Researcher: The target is an ABM domain-containing protein from Pyrinomonadaceae.

Target sequence: MTNNKNIVLIARLKVKKDSVERAKQAALAIVEDSRAEKGCLNYDFHQAIDDESVFIWHETWENEAAIEAHGKSKHFDAFSRQIKDLIDEPLQITLTKMVSEKARINRV

Starting minibinder: MTDEEKALELLRAISPELAEEYERGDDDDDDDDDGRMLFEALKLYVQNPKIGIMAYAVGLGPPDDSIREAVERYLAR

Computed backbone of the complex, before any changes:
């Protein structure tokens, strides 16, 4: 298996109710640059259906070094500056391994 | 040592002032968020050092060099 070291990162961020649109736009602004990073295999940004102030990232990285590089990137730095005063609860991050079989071709 | 105990030790090393505020639990609701945010970021950092920089940055903005150096010194112990 060529990708047995892949890491799936799940992140959850709750922002202040009056900051939802600003936070969403800040996060959207770095999606393409994040997807372009070496070692980024998937980078999806989600908003919770039941609470629009909650955002979730579903990311797949080749290894922890790629995650570390992401956290030091210029686009992540820009995001962190924009989001700093918008946060309502501390960031939650969970690193996981995918234990199910690979997803089929995306049929959304 | 628990992850919380390690995170508090690191908080004390980085900012004794924020650690004192956090430990006191002086609660004006919104004004001591920096101590709580830093503590929670450091707890994630202790759990996985390679992602700690992201947790810090999201909670408090990008860390300056003094913060990065303090964390690196602690981890070198």
């Amino acid at each position: 298996m060529t990708n047995n070291k892949n890491i799936v990162l799940i992140a959850r961020l709750k922002v202040k109710k009056d900051s939802v649109e600003r936070a969403k736009q800040a996060a959207l602004a770095i999606v393409e640059d994040s997807r372009a990073e070496k070692g980024c295999l998937n980078y999806d940004f989600h908003q919770a259906i039941d609470d629009e102030s909650v955002f979730i990232w579903h990311e797949t990285w080749e290894n922890e070094a790629a995650i570390e590089a992401h956290g030091k990137s210029k686009h992540f730095d820009a995001f962190s500056r924009q989001i700093k005063d918008l946060i309502d609860e501390p960031l939650q991050i969970t690193l996981t391994k995918m234990v199910s079989e690979k997803a089929r071709i995306n049929r959304v | 040592m628990t992850d919380e105990e390690k995170a508090l030790e690191l908080l004390r090393a980085i900012s004794p002032e924020l650690a004192e505020e956090y430990e006191r639990g002086d609660d004006d609701d919104d004004d001591d968020d920096d101590g709580r945010m830093l503590f929670e970021a450091l707890k994630l950092y202790v759990q996985n050092p390679k992602i700690g920089i992201m947790a810090y940055a999201v909670g408090l903005g990008p860390p300056d060099d003094s913060i990065r150096e303090a964390v690196e010194r602690y981890l070198a112990r």

Modeller: All structures and outcomes here are computed predictions, untested by experiment.

Researcher: Suppose the binder takes glutamate 40 to isoleucine, glycine 59 to glutamate and glycine 61 to aspartate. What happens to binding?

Modeller: It is predicted to weaken. Glu40 rests on target Pro90, and both glycines skim target Lys84. The variant cannot be placed reliably, so the cause is unclear.

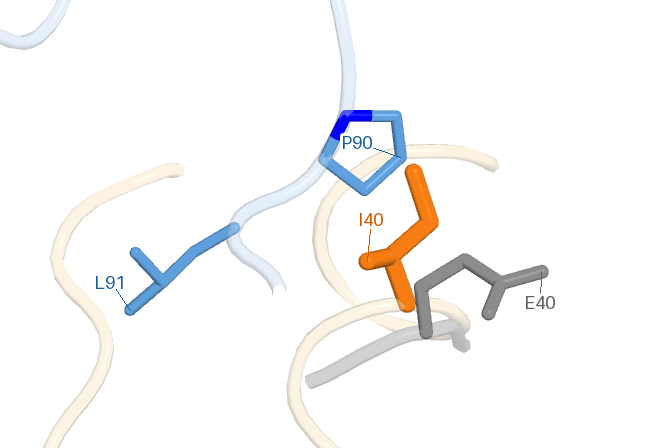
Glutamate 40 to isoleucine near target Pro90 and Leu91, overlaid on the earlier pose, with the old side chain gray, the new orange and target residues blue. Each close-up shows one of several predicted models, with close polar atoms joined by dashes; the text counts only contacts that most of the models share.

Researcher: How do glutamate 40 to lysine, isoleucine 51 to tyrosine and valine 58 to isoleucine affect the favourability of binding?

Modeller: Predicted favourability goes down, and the pose is uncertain. Ile51 originally meets target Ile67, Ile93 and Leu95, and Val58 meets Phe76 and Leu91. Larger replacements may crowd these hydrophobic patches.

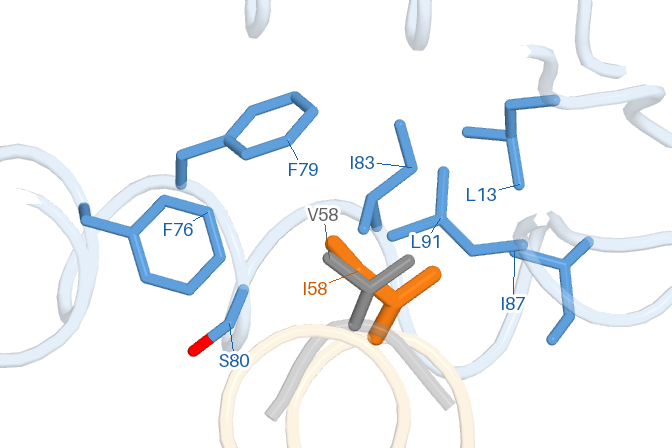
Valine 58 to isoleucine, with target Phe76, Ile83, Ile87 and Leu91.

Researcher: With leucine 44 to phenylalanine, isoleucine 53 to alanine and alanine 57 to glycine, is it a poorer binder?

Modeller: No, it is predicted to be about equivalent. Phe44 settles against target Ile93, which leucine only grazed, but binder Asn48 loses its hydrogen bond to target Glu64. The starting design remains the parent.

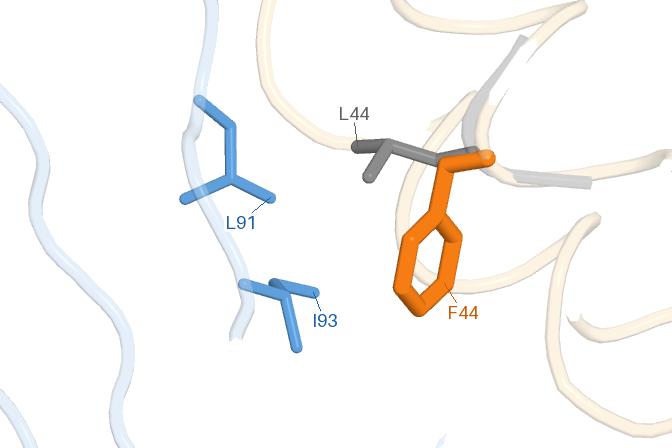
Leucine 44 to phenylalanine, with target Leu91 and Ile93.

Researcher: Do methionine 37 to valine, isoleucine 53 to threonine and proline 62 to asparagine hurt binding?

Modeller: Yes, they are predicted to hurt. The parent's Met37 lies against target Pro90, and its Pro62 against Arg81. Those contacts may suffer, but no dependable pose emerges.

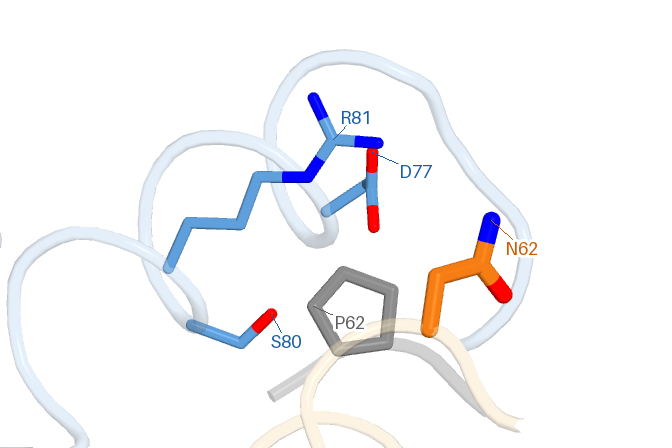
Proline 62 to asparagine, with target Asp77, Ser80 and Arg81.

Researcher: Do glutamate 21 to alanine, glycine 59 to alanine and leucine 60 to alanine disrupt association?

Modeller: No, predicted association is greatly promoted, making this the new parent. Position 21 stays off the interface, while 59 and 60 still only brush the target around Lys84. Elsewhere, binder Val58 gains target Ile83 and Ile87, and Met54 gains Ile93, though Ile51 loses Ile67. Alanine favours helices more than glycine does, so it may steady the binder's fourth helix, which carries these contacts. No mutation is isolated, however.

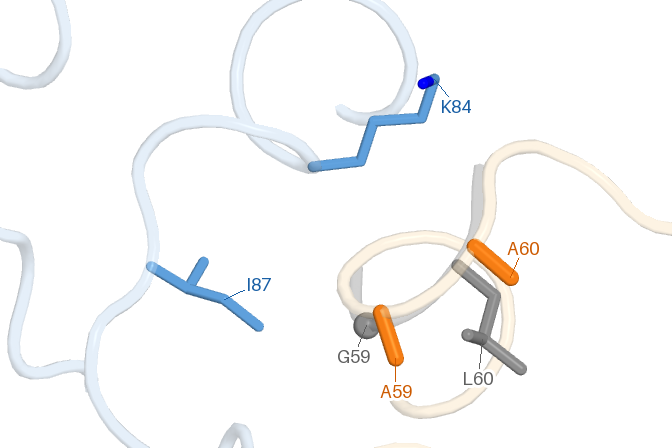
Glycine 59 and leucine 60 to alanine, with target Lys84 and Ile87.

Researcher: Briefly: glutamate 40 to leucine, leucine 44 to alanine and alanine 57 to valine?

Modeller: They sharply impair predicted binding. Leu40 keeps target Pro90 and Val57 remains peripheral, but Ala44 no longer reaches target Ile93, and binder Pro62 loses target Asp77. Lost hydrophobic cover may contribute.

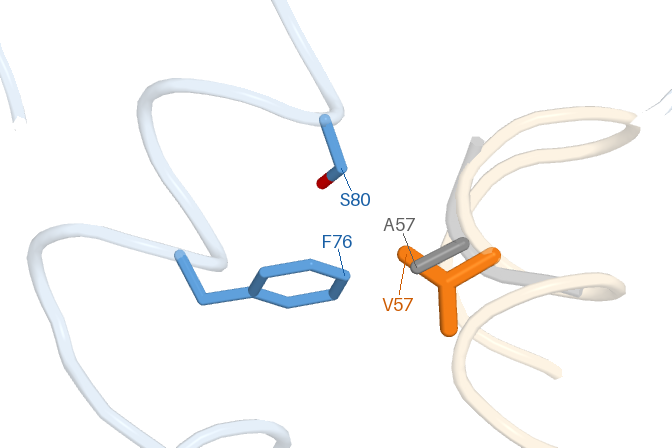
Alanine 57 to valine, with target Phe76 and Ser80.

Researcher: Suppose we introduce arginine 36 to tyrosine, methionine 37 to tyrosine and alanine 60 to glutamate. What happens?

Modeller: Binding would probably weaken. Tyr36 makes fuller contact with target Pro90, while Tyr37 keeps methionine's contacts along the target's 87–90 loop and hydrogen-bonds to the Asp88 backbone. Glu60 hardly reaches target Lys84. These contacts don't explain the decline.

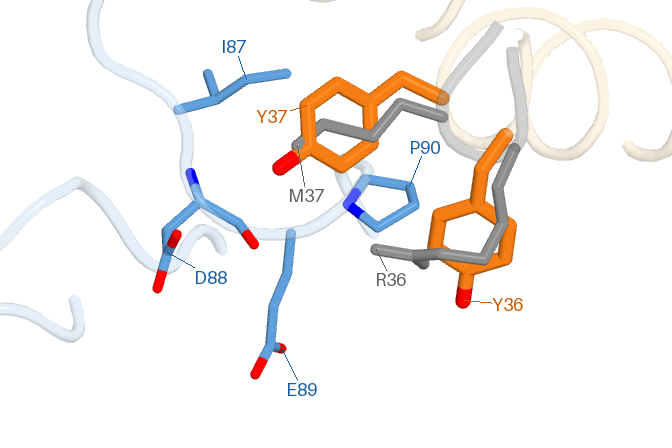
Arginine 36 and methionine 37 to tyrosine, with target Ile87 through Pro90.

Researcher: How does favourability respond to arginine 36 to lysine, valine 58 to alanine and alanine 59 to leucine?

Modeller: It falls steeply in the prediction. Val58 fills a hydrophobic pocket of target Leu13, Ile83, Ile87 and Leu91, whereas alanine retains only Leu91, probably leaving a cavity. Leu59 gains target Ile87, but Lys36 has no steady contact, and binder Glu40 and Leu44 lose theirs.

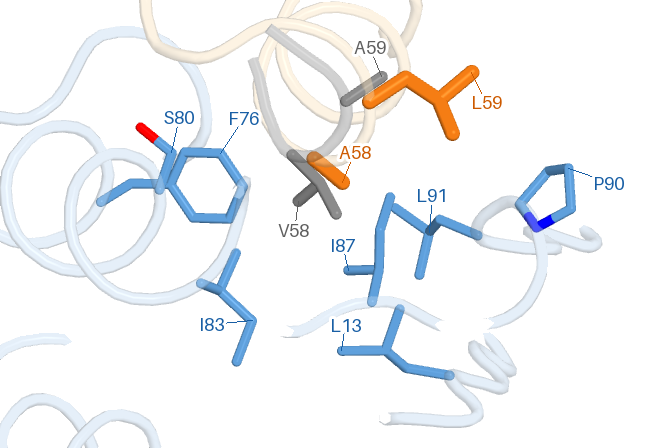
Valine 58 to alanine and alanine 59 to leucine, with target Leu13, Ile83, Ile87 and Leu91.

Researcher: Is the variant with asparagine 48 to histidine, isoleucine 51 to valine and alanine 57 to glutamine a poorer binder?

Modeller: No, it is modelled as roughly equivalent, so the parent stays. His48 hydrogen-bonds to target Glu64. Val51 keeps target Ile93 and Leu95 and adds Ile67. Gln57 bonds to the target's Gly71 backbone and meets Phe76. Binder Pro62 loses target Asp77, and the added contacts bring no clear benefit.

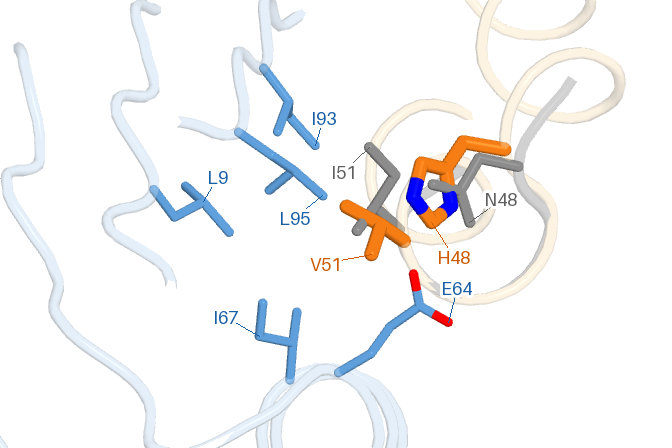
Asparagine 48 to histidine and isoleucine 51 to valine, with target Glu64, Ile67, Ile93 and Leu95.

Researcher: Do aspartate 33 to arginine, methionine 37 to asparagine and lysine 50 to valine hurt binding?

Modeller: No, they are predicted to help greatly, and this becomes the parent. Asp33 had no steady contact, but arginine forms a salt bridge with target Asp88, despite the like charge of nearby Lys16. Asn37 gives up target Pro90 but hydrogen-bonds to the Asp88 backbone. Val50 keeps lysine's contact with target Glu68 and adds Glu64 and hydrophobic Ile67. Any of these could contribute, even as binder Leu44 loses target Ile93.

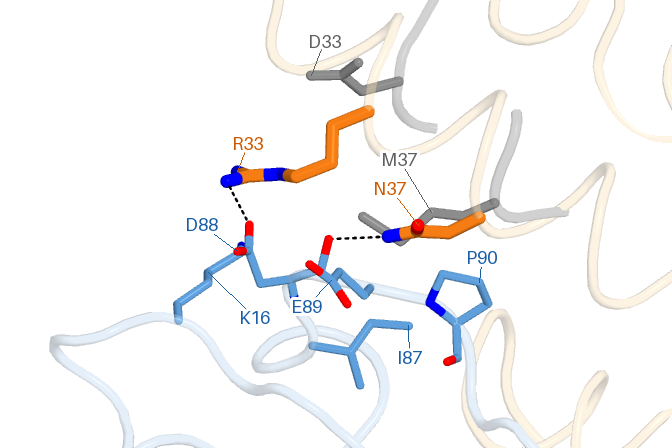
Aspartate 33 to arginine and methionine 37 to asparagine, with target Lys16 and Ile87 through Pro90.

Researcher: Do aspartate 34 to alanine, methionine 54 to isoleucine and alanine 57 to glutamine disrupt association?

Modeller: Yes, in the prediction. Position 34 stays off the interface, Ile54 keeps methionine's partners, target Gly71, Phe76 and Ile93, and Gln57 again bonds to Gly71. The contacts offer no clear cause.

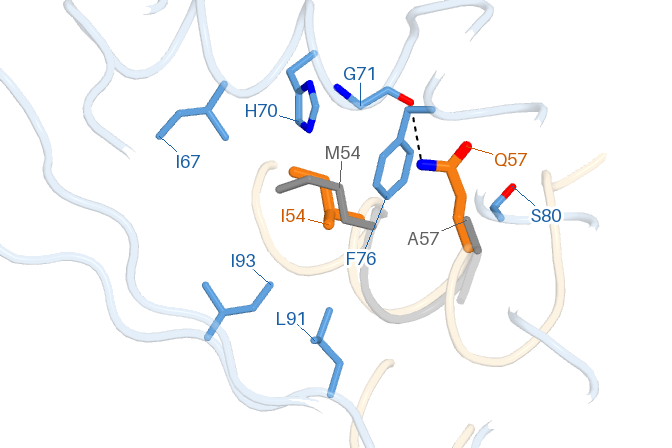
Methionine 54 to isoleucine and alanine 57 to glutamine, with target Gly71, Phe76 and Ile93.

Researcher: Briefly: methionine 54 to isoleucine and alanine 57 to glutamine, now with arginine 68 to leucine?

Modeller: They impair predicted binding. The contacts repeat the previous trial's, and binder position 68 makes none. Suspicion falls on the shared pair.

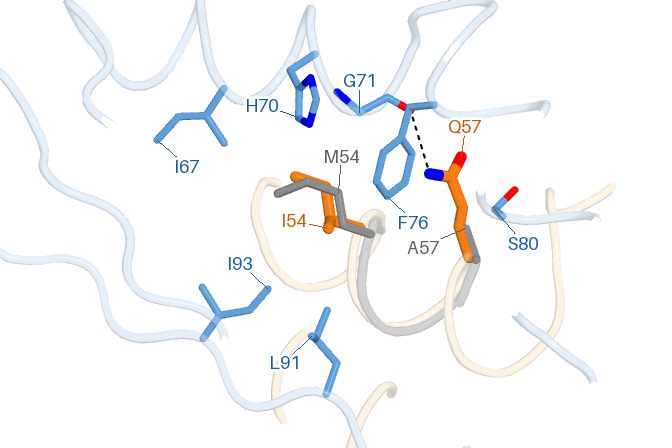
Methionine 54 to isoleucine and alanine 57 to glutamine, near target His70, Gly71 and Phe76.

Researcher: Suppose we combine aspartate 27 to leucine, methionine 54 to isoleucine and arginine 68 to leucine. What then?

Modeller: Binding would probably weaken greatly. Neither leucine contacts the target, and binder Asn37 loses target Glu89. Ile54 keeps its partners but is common to these three declines. Perhaps flexible methionine fits better than branched isoleucine, though that mutation never appears alone.

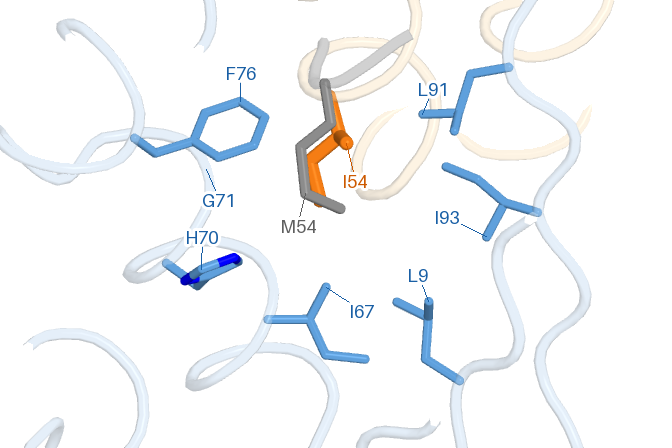
Methionine 54 to isoleucine, with target Gly71, Phe76 and Ile93.

Researcher: How do valine 50 to threonine, isoleucine 51 to glutamate and valine 58 to histidine affect favourability?

Modeller: Predicted favourability drops sharply, with no trustworthy pose. All three put polar groups where the parent meets hydrophobic target residues, including Ile67, Leu95 and Leu91, and burying such groups is probably costly.

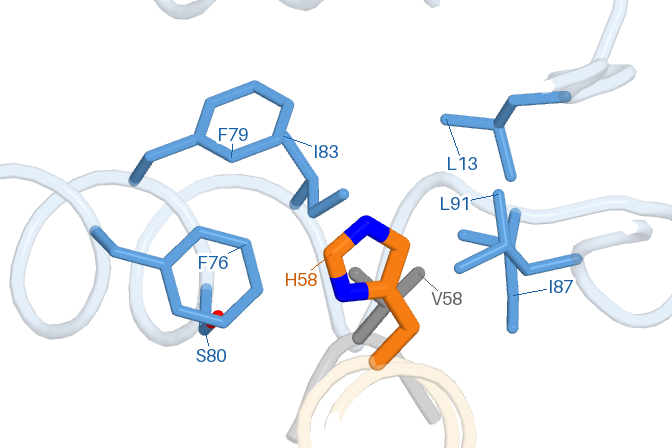
Valine 58 to histidine, with target Leu13, Ile83, Ile87 and Leu91.

Researcher: Do glutamate 40 to phenylalanine, alanine 59 to aspartate and proline 62 to arginine make a poorer binder?

Modeller: Yes, a far poorer one is predicted, and its placement is uncertain. Asp59 might sit badly near target Ile87, and Arg62 might repel target Arg81, which proline rests against.

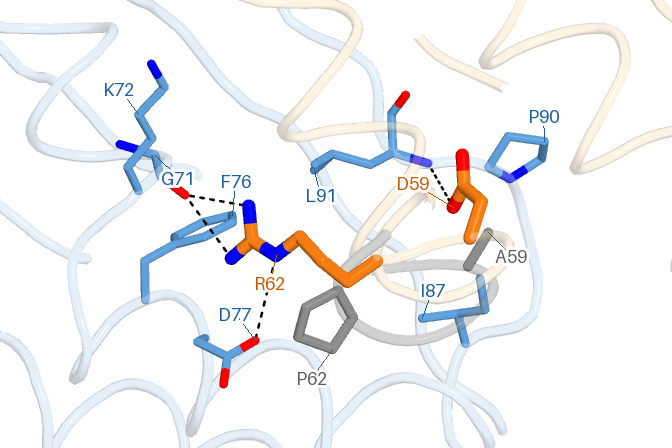
Proline 62 to arginine and alanine 59 to aspartate, with target Asp77, Ile87 and Leu91.

Researcher: Do asparagine 37 to lysine, alanine 60 to glutamine and proline 62 to glutamine hurt binding?

Modeller: Yes, severely in the prediction. Lys37 loses the backbone bond to target Asp88, and Gln62 trades target Arg81 for a bond to the Gly71 backbone. Gln60 stays marginal. Binder Arg33 also packs less against target Asp88, and Val58 loses Leu13, suggesting a looser fit.

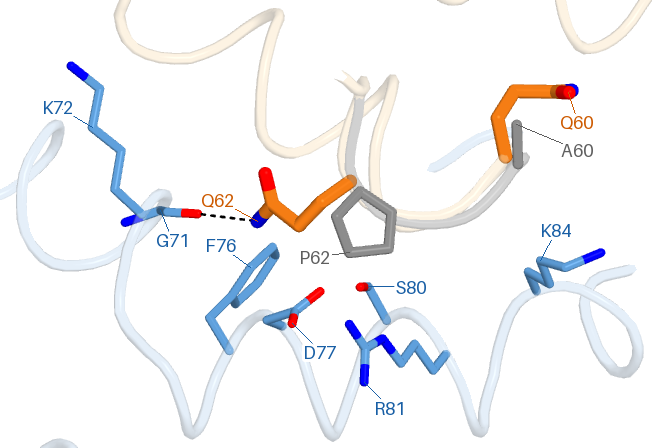
Proline 62 and alanine 60 to glutamine, with target Gly71, Asp77, Arg81 and Lys84.

Researcher: Do arginine 33 to tyrosine, glutamate 40 to alanine and isoleucine 53 to tyrosine disrupt association?

Modeller: Yes, predicted association weakens. Tyr33 hydrogen-bonds to target Ile87 and Asp88 but cannot form arginine's salt bridge, which may matter more. Ala40 keeps target Pro90, and Tyr53 adds Gly71 to its Lys72 contact.

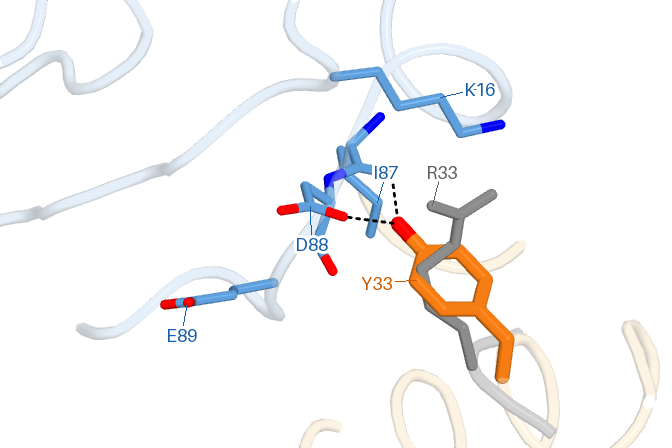
Arginine 33 to tyrosine, with target Lys16, Ile87, Asp88 and Glu89.

Researcher: Which design is best overall, and what does this target want?

Modeller: The best is the current parent, predicted to bind far better than the start, with a confident interface. It carries Ala21, Arg33, Asn37, Val50, Ala59 and Ala60.

Final sequence: MTDEEKALELLRAISPELAEAYERGDDDDDDDRDGRNLFEALKLYVQNPVIGIMAYAVAAGPPDDSIREAVERYLAR

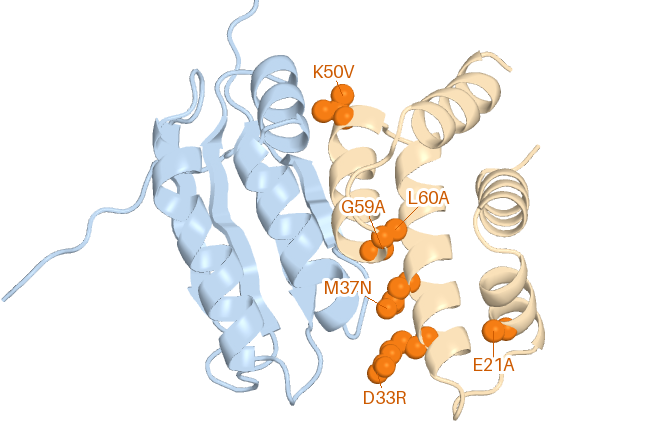
The final complex, with the target pale blue, the binder pale orange and side chains that differ from the start as orange spheres.

Modeller: The predictions favour a hydrophobic face on the binder's fourth helix: Val50 against target Ile67, Ile51 against Ile93 and Leu95, Met54 against Phe76, and Val58 in the pocket by Leu13 and Ile87. Small alanines suit positions 59 and 60, followed by Pro62 against target Asp77 and Arg81. Along the target's 87–90 loop, they favour a positive charge at binder position 33, a compact hydrogen-bond donor at 37 and Glu40 against Pro90.

Since mutations came in groups, individual preferences are inferences. The predictions argue against polar groups on the hydrophobic face, resizing Val58, isoleucine at 54, replacing Pro62, and assuming that extra contacts alone make a better design.